The starting design is a 120-residue nanobody (VHH) for which modelling finds no dependable placement on its target, a BON domain-containing protein from Sinorhizobium.

Target sequence, possibly a single domain: MSDTSNIFHVFPKKTKKRSEEPDIETAVTQALSSTGALDASYVFVTADGAEVTLAGWVHTRREIATAIDIACSVSGVRAVRNELSLD

Starting nanobody: DVQLVESGGGLVQPGGSLRLSCAASGDIRSFDILGWYRQAPGKQRELVATIARGDSISYADSVKGRFTISRDNAKNTVYLQMNSLRPEDTAVYYCNAQKPPTPNIIILYWGQGTLVTVSS

Backbone model:
């Protein structure tokens, strides 16, 4: 796996002034991309209601644990499904 | 289903102490991880402390030495003793419980939160 440009859909623009409740999928995606604690380039987030699935690839097992911890911290998430693989 | 209810928040001066409690409606021994998170205005919710089923405890670096997590299984209650409080500890504190029914799925339960304000 090679490093690629940011493929998250979360930050095409940085213009939100008012607080709006983003859906859970967007909120988790934003949290993962803003952390700096992992390379989220190949991490894909989907949500079904309050259940979030993390899929794709990261570099280390610590990055898997970090991604799960971040998803668990997002308001409204009630379950996290880990489908991440090591690169 | 499990309900978590936090209590013990309030206004306290810097250097003061508070003890937060989290009462669970179900058996807290059924969870793999119990913990406390906090969210300050304008910030992401962050982990403060966890206690695992085997009594392994973890703290955020910012609270080590000042906060102590504990549990009383008979009372179905998790505690956070907060000492030497600082203004940067001001936040809503949330109780959290995690139950992994399988290795790749984590089920989360959250309380409604209790406000801690540290101000002179």
């Amino acid at each position: 796996m090679s490093d690629t440009s940011n493929i998250f859909h979360v930050f095409p623009k940085k213009t939100k002034k008012r607080s709006e409740e983003p859906d859970i999928e967007t909120a988790v995606t934003q949290a993962l991309s803003s952390t700096g604690a992992l390379d989220a380039s190949y991490v894909f987030v989907t949500a079904d209601g309050a259940e979030v699935t993390l899929a794709g690839w990261v570099h280390t097992r610590r990055e898997i644990a970090t991604a799960i911890d971040i998803a668990c911290s997002v308001s409204g998430v009630r379950a996290v499904r880990n489908e991440l693989s090591l690169d | 289903d499990v309900q978590l209810v936090e209590s013990g928040g309030g206004l306290v001066q810097p250097g003061g102490s508070l003890r937060l409690s989290c009462a669970a409606s179900g058996d807290i021994r059924s969870f793999d991880i119990l913990g406390w998170y906090r969210q300050a205005p304008g910030k992401q919710r962050e982990l403060v402390a966890t206690i695992a089923r085997g009594d392994s405890i973890s703290y955020a670096d910012s609270v080590k030495g000042r906060f102590t997590i504990s549990r009383d299984n008979a009372k179905n209650t998790v505690y956070l003793q907060m000492n030497s409080l600082r203004p940067e500890d001001t936040a809503v504190y949330y109780c959290n419980a995690q139950k992994p029914p399988t290795p790749n799925i984590i089920i989360l339960y959250w309380g409604q939160g209790t406000l801690v304000t540290v101000s002179s």

All structures and binding effects here are computed rather than measured, and may be mistaken. Numbering runs sequentially along each chain, not by an antibody scheme. Each trial is compared with the parent sequence, the best design so far, and only improvements are carried forward.

## Trial 1

Problem: Is N104W, in the binder's CDR3 loop, likely to strengthen binding?

Solution: No, it is predicted to weaken it. A large aromatic group replaces a small amide, but neither version docks reliably, so no contacts explain the decline.

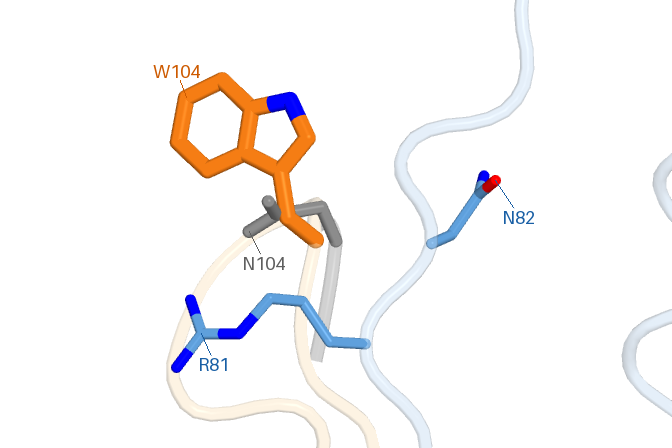
N104W near target R81 and N82, with the old side chain gray, the new one orange and target residues blue. In every panel, a dashed line is a polar contact in that particular model; only those that persist from model to model count as bonds in the text.

## Trial 2

Problem: Should I expect N104D+I105G, both in CDR3, to boost binding?

Solution: No, expect a decline. The pair adds a negative charge and backbone flexibility, and the binder's placement stays uncertain. Neither substitution can be blamed alone.

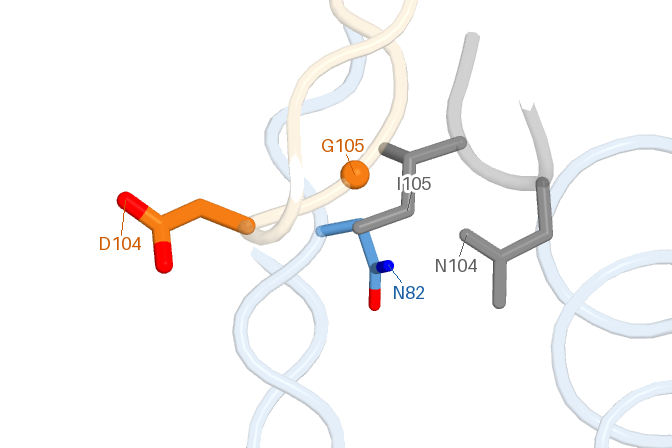
N104D+I105G near target N82, with the old binder overlaid on the new pose.

## Trial 3

Problem: What is the predicted effect of I106Y in CDR3 on binding?

Solution: Negative. Exchanging a branched aliphatic side chain for a phenol ring leaves the binder without a trustworthy pose from which to read a cause.

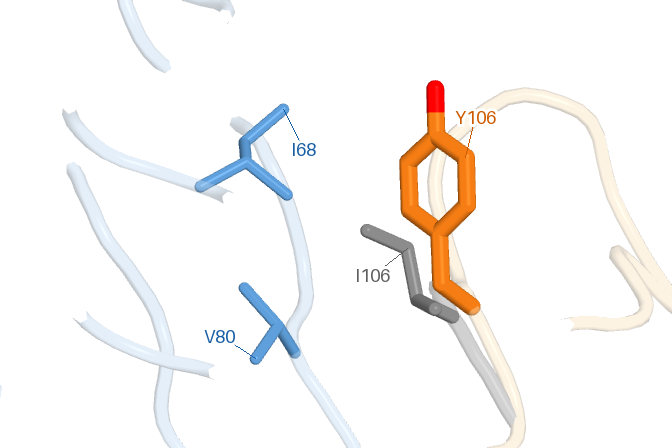
I106Y near target I68 and V80, with the old binder overlaid on the new pose.

## Trial 4

Problem: If the parent sequence acquires L108G in CDR3, which way is binding expected to move?

Solution: Downward, most likely. Glycine removes a hydrophobic side chain and may loosen the loop, though with no settled pose this is only an inference.

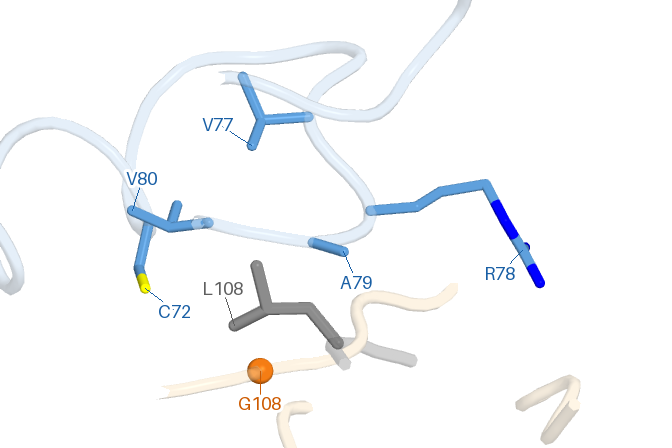
L108G with target C72, V77, R78, A79 and V80.

## Trial 5

Problem: Is I105T likely to strengthen binding?

Solution: No, the prediction is about neutral. Threonine keeps isoleucine's branching while adding a hydroxyl. Docking remains unresolved, and the parent sequence keeps I105.

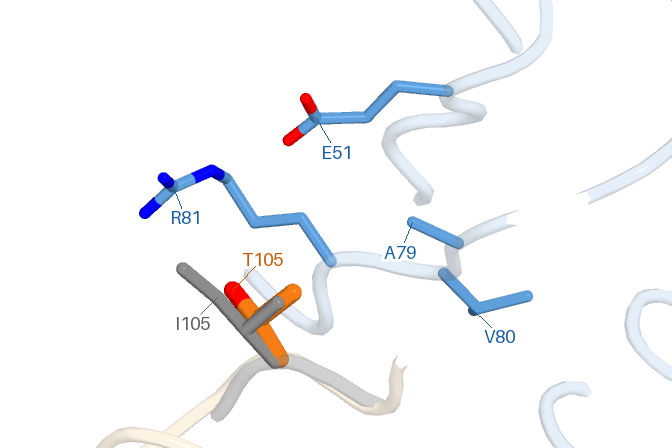
I105T with target E51, A79, V80 and R81.

## Trial 6

Problem: Should I expect a boost in binding from I105E+L108W?

Solution: No, a drop is expected. CDR3 takes on an acid and a bulky ring together, and there is no reliable interface to show whether one or both are at fault.

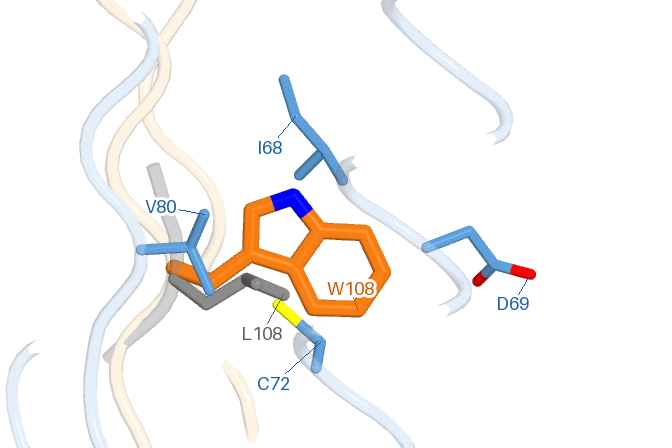
L108W near target I68, D69, C72 and V80, with the old binder overlaid on the new pose.

## Trial 7

Problem: What is the modelled effect of N104Y+I105W on binding?

Solution: Negative. Neighbouring aromatics offer more surface to bury, yet the binder still finds no convincing placement. The starting design remains the parent sequence.

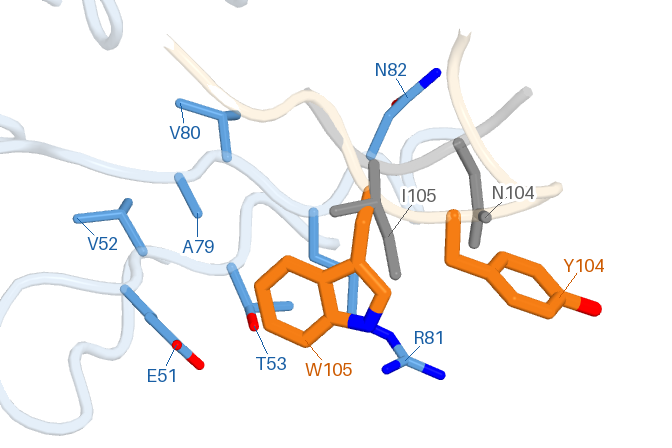
N104Y+I105W with target E51, V52, T53 and A79 through N82.

## Trial 8

Problem: Suppose the parent sequence gains Q98R in CDR3: where does predicted binding go?

Solution: Upward, most likely, and R98 is carried forward. The binder now adopts a well-defined pose, in which R98 forms a salt bridge with target D69 and rests against target C72, both helical residues. Arginine brings reach and a positive charge that glutamine lacks, which plausibly anchors the loop.

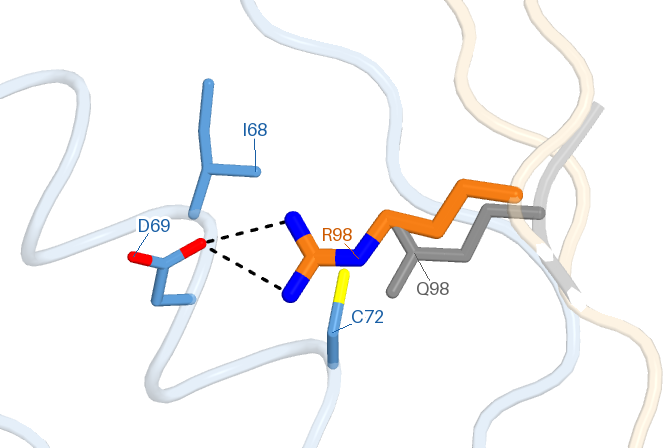
Q98R with target I68, D69 and C72.

## Trial 9

Problem: Is L108R likely to tighten binding?

Solution: No, it is predicted to weaken it greatly. In the parent sequence, L108 nestles against target C72, V77 and R78, and its backbone hydrogen-bonds to that of R78. With arginine the pose becomes uncertain, suggesting that a long, charged side chain suits this largely nonpolar patch poorly.

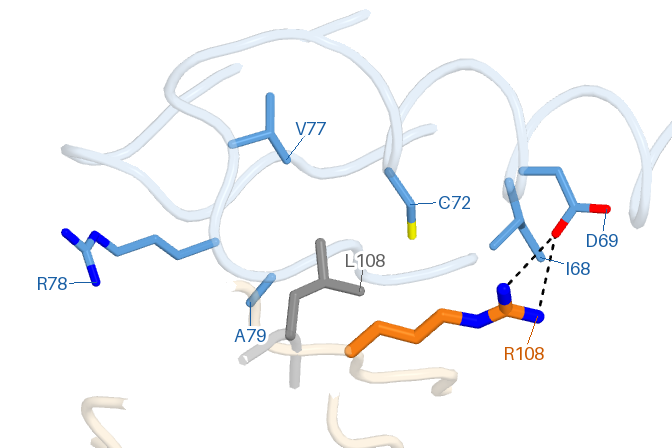
L108R with target I68, D69, C72, V77, R78 and A79.

## Trial 10

Problem: Should I expect R98Q+N104D to improve binding?

Solution: No, expect it to fall. Beforehand, binder R98 pairs with target D69, and binder N104 shares a backbone hydrogen bond with target N82. Afterwards no dependable pose remains. Undoing the helpful Q98R is a probable cause, while the aspartate's own effect is not isolated.

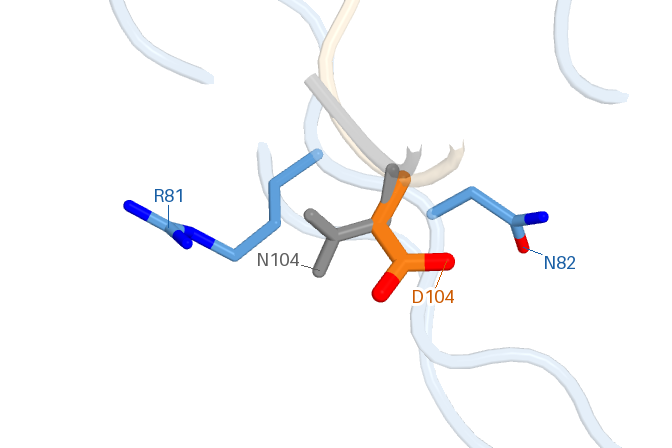
N104D with target R81 and N82.

## Trial 11

Problem: In brief, what is the computed effect of R98V+L108A on binding?

Solution: Strongly negative. Valine cannot make the salt bridge to target D69, and alanine offers much less than leucine to target C72, V77 and R78. The defined pose disappears, and both losses may contribute.

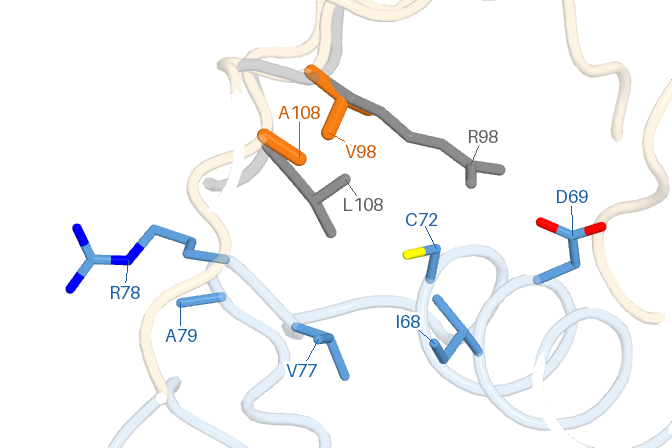
R98V+L108A overlaid on the earlier design's pose, with target I68, D69, C72, V77, R78 and A79.

## Trial 12

Problem: If the parent sequence takes on R98Y, which way is binding expected to shift?

Solution: Far downward, most likely. Arginine touches target C72 and pairs with D69, whereas the tyrosine variant has no reliable placement. Together with the glutamine and valine variants, this suggests that position 98 needs charge as well as length.

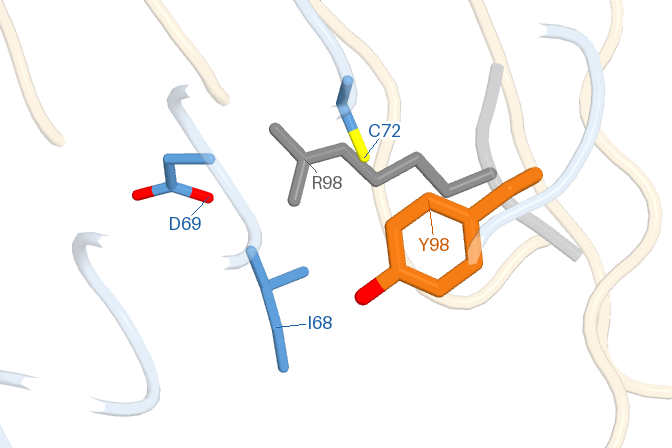
R98Y overlaid on the earlier design's pose, with target I68, D69 and C72.

## Trial 13

Problem: Is I106Y likely to strengthen binding in the current parent sequence?

Solution: Yes, a gain is predicted, and Y106 is kept. Isoleucine and tyrosine both lie against target I68 and make a backbone hydrogen bond with target V80, so the contacts do not explain the gain. The same substitution fares worse in trial 3, where the only difference is glutamine at binder position 98. Perhaps the ring helps only once R98 holds the loop in place.

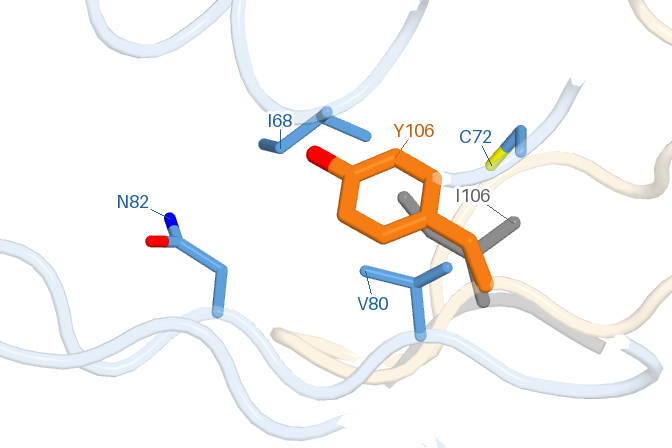
I106Y with target I68, C72, V80 and N82.

## Trial 14

Problem: Should I expect P100L+I105V, both in CDR3, to boost binding?

Solution: Yes, a boost is expected, and both join the parent sequence. Binder position 100 makes no lasting contact before or after, while V105 leans on target R81 just as isoleucine does. Removing proline's backbone constraint may let the loop settle better, but neither substitution is tested alone.

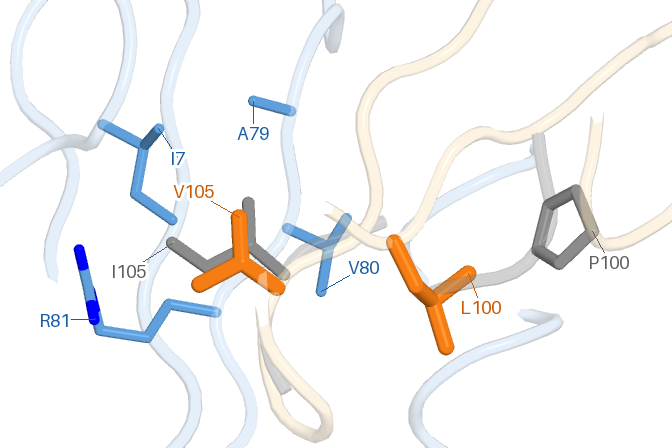
P100L+I105V with target I7, A79, V80 and R81.

## Trial 15

Problem: What is the predicted effect of S58N in CDR2 on binding?

Solution: Neutral. Neither small polar side chain engages the target consistently. Binder Y106 picks up packing against target V80, but with no clear benefit, so S58 stays.

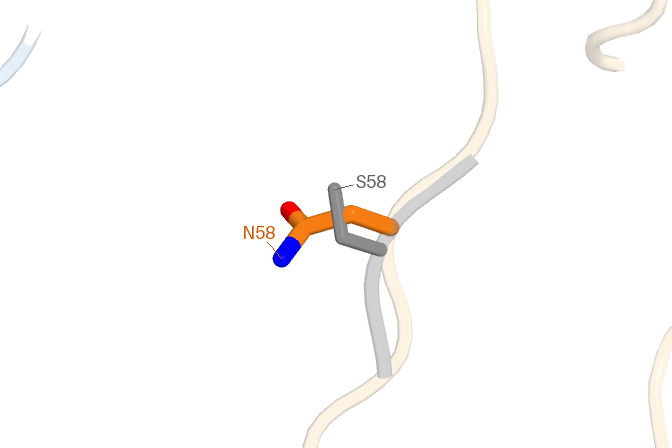
S58N, with no target residue near enough to draw.

## Trial 16

Problem: If the parent sequence acquires P101K+V105L in CDR3, which direction does modelled binding take?

Solution: Upward, most likely, and both are kept. Binder V105 touches only R81 on the target, while the longer L105 also reaches target E51. Neither proline nor lysine at binder position 101 holds a steady contact. Elsewhere, binder R98 adds packing against target D69, and binder N104 gains a hydrogen bond to target R81 while losing its packing against N82. Leucine may cover the aliphatic stems of E51 and R81 better, although P101K could share the credit.

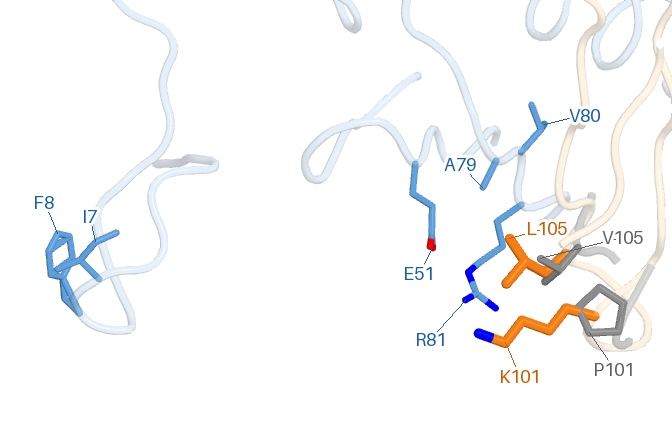
P101K+V105L with target I7, F8, E51, A79, V80 and R81.

## The resulting design and what the target wants

The best design overall carries Q98R+P100L+P101K+I105L+I106Y. It has a confidently modelled interface and is predicted to bind far better than the start.

Final sequence: DVQLVESGGGLVQPGGSLRLSCAASGDIRSFDILGWYRQAPGKQRELVATIARGDSISYADSVKGRFTISRDNAKNTVYLQMNSLRPEDTAVYYCNARKLKTPNLYILYWGQGTLVTVSS

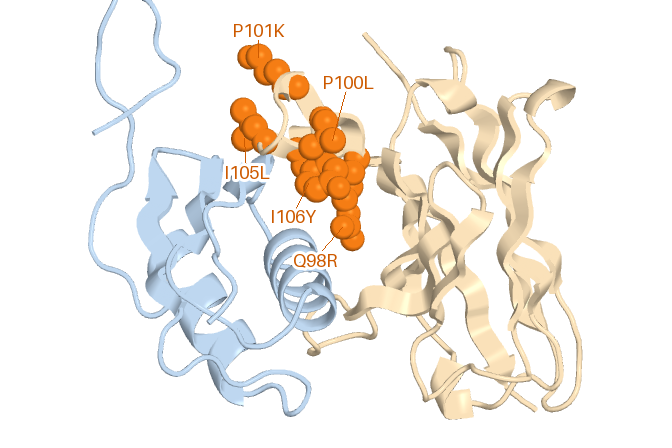
The whole final complex, with the target pale blue, the binder pale orange and side chains that differ from the start as orange spheres.

The predictions favor a CDR3 that runs alongside the target's backbone, with binder N104, Y106 and L108 making backbone hydrogen bonds to target N82, V80 and R78, respectively. The binder's framework adds support on the target helix, with Y37 against S73 and L47 against D69.

Among binder side chains, they favor arginine at 98 to pair with target D69, and leucine at 108 to cover target C72, V77 and R78. With R98 present, tyrosine is preferred at 106, beside target I68. An aliphatic residue suits 105, where leucine spans target E51 and R81, though the gains there are inseparable from replacing the prolines at binder positions 100 and 101.

The predictions argue against giving up binder R98 or exchanging L108 for glycine or arginine. Alanine and tryptophan at 108 also fare poorly, but are tested only in pairs. Binder N104 appears best left alone, since designs decline with tryptophan there and with paired substitutions that include aspartate or tyrosine.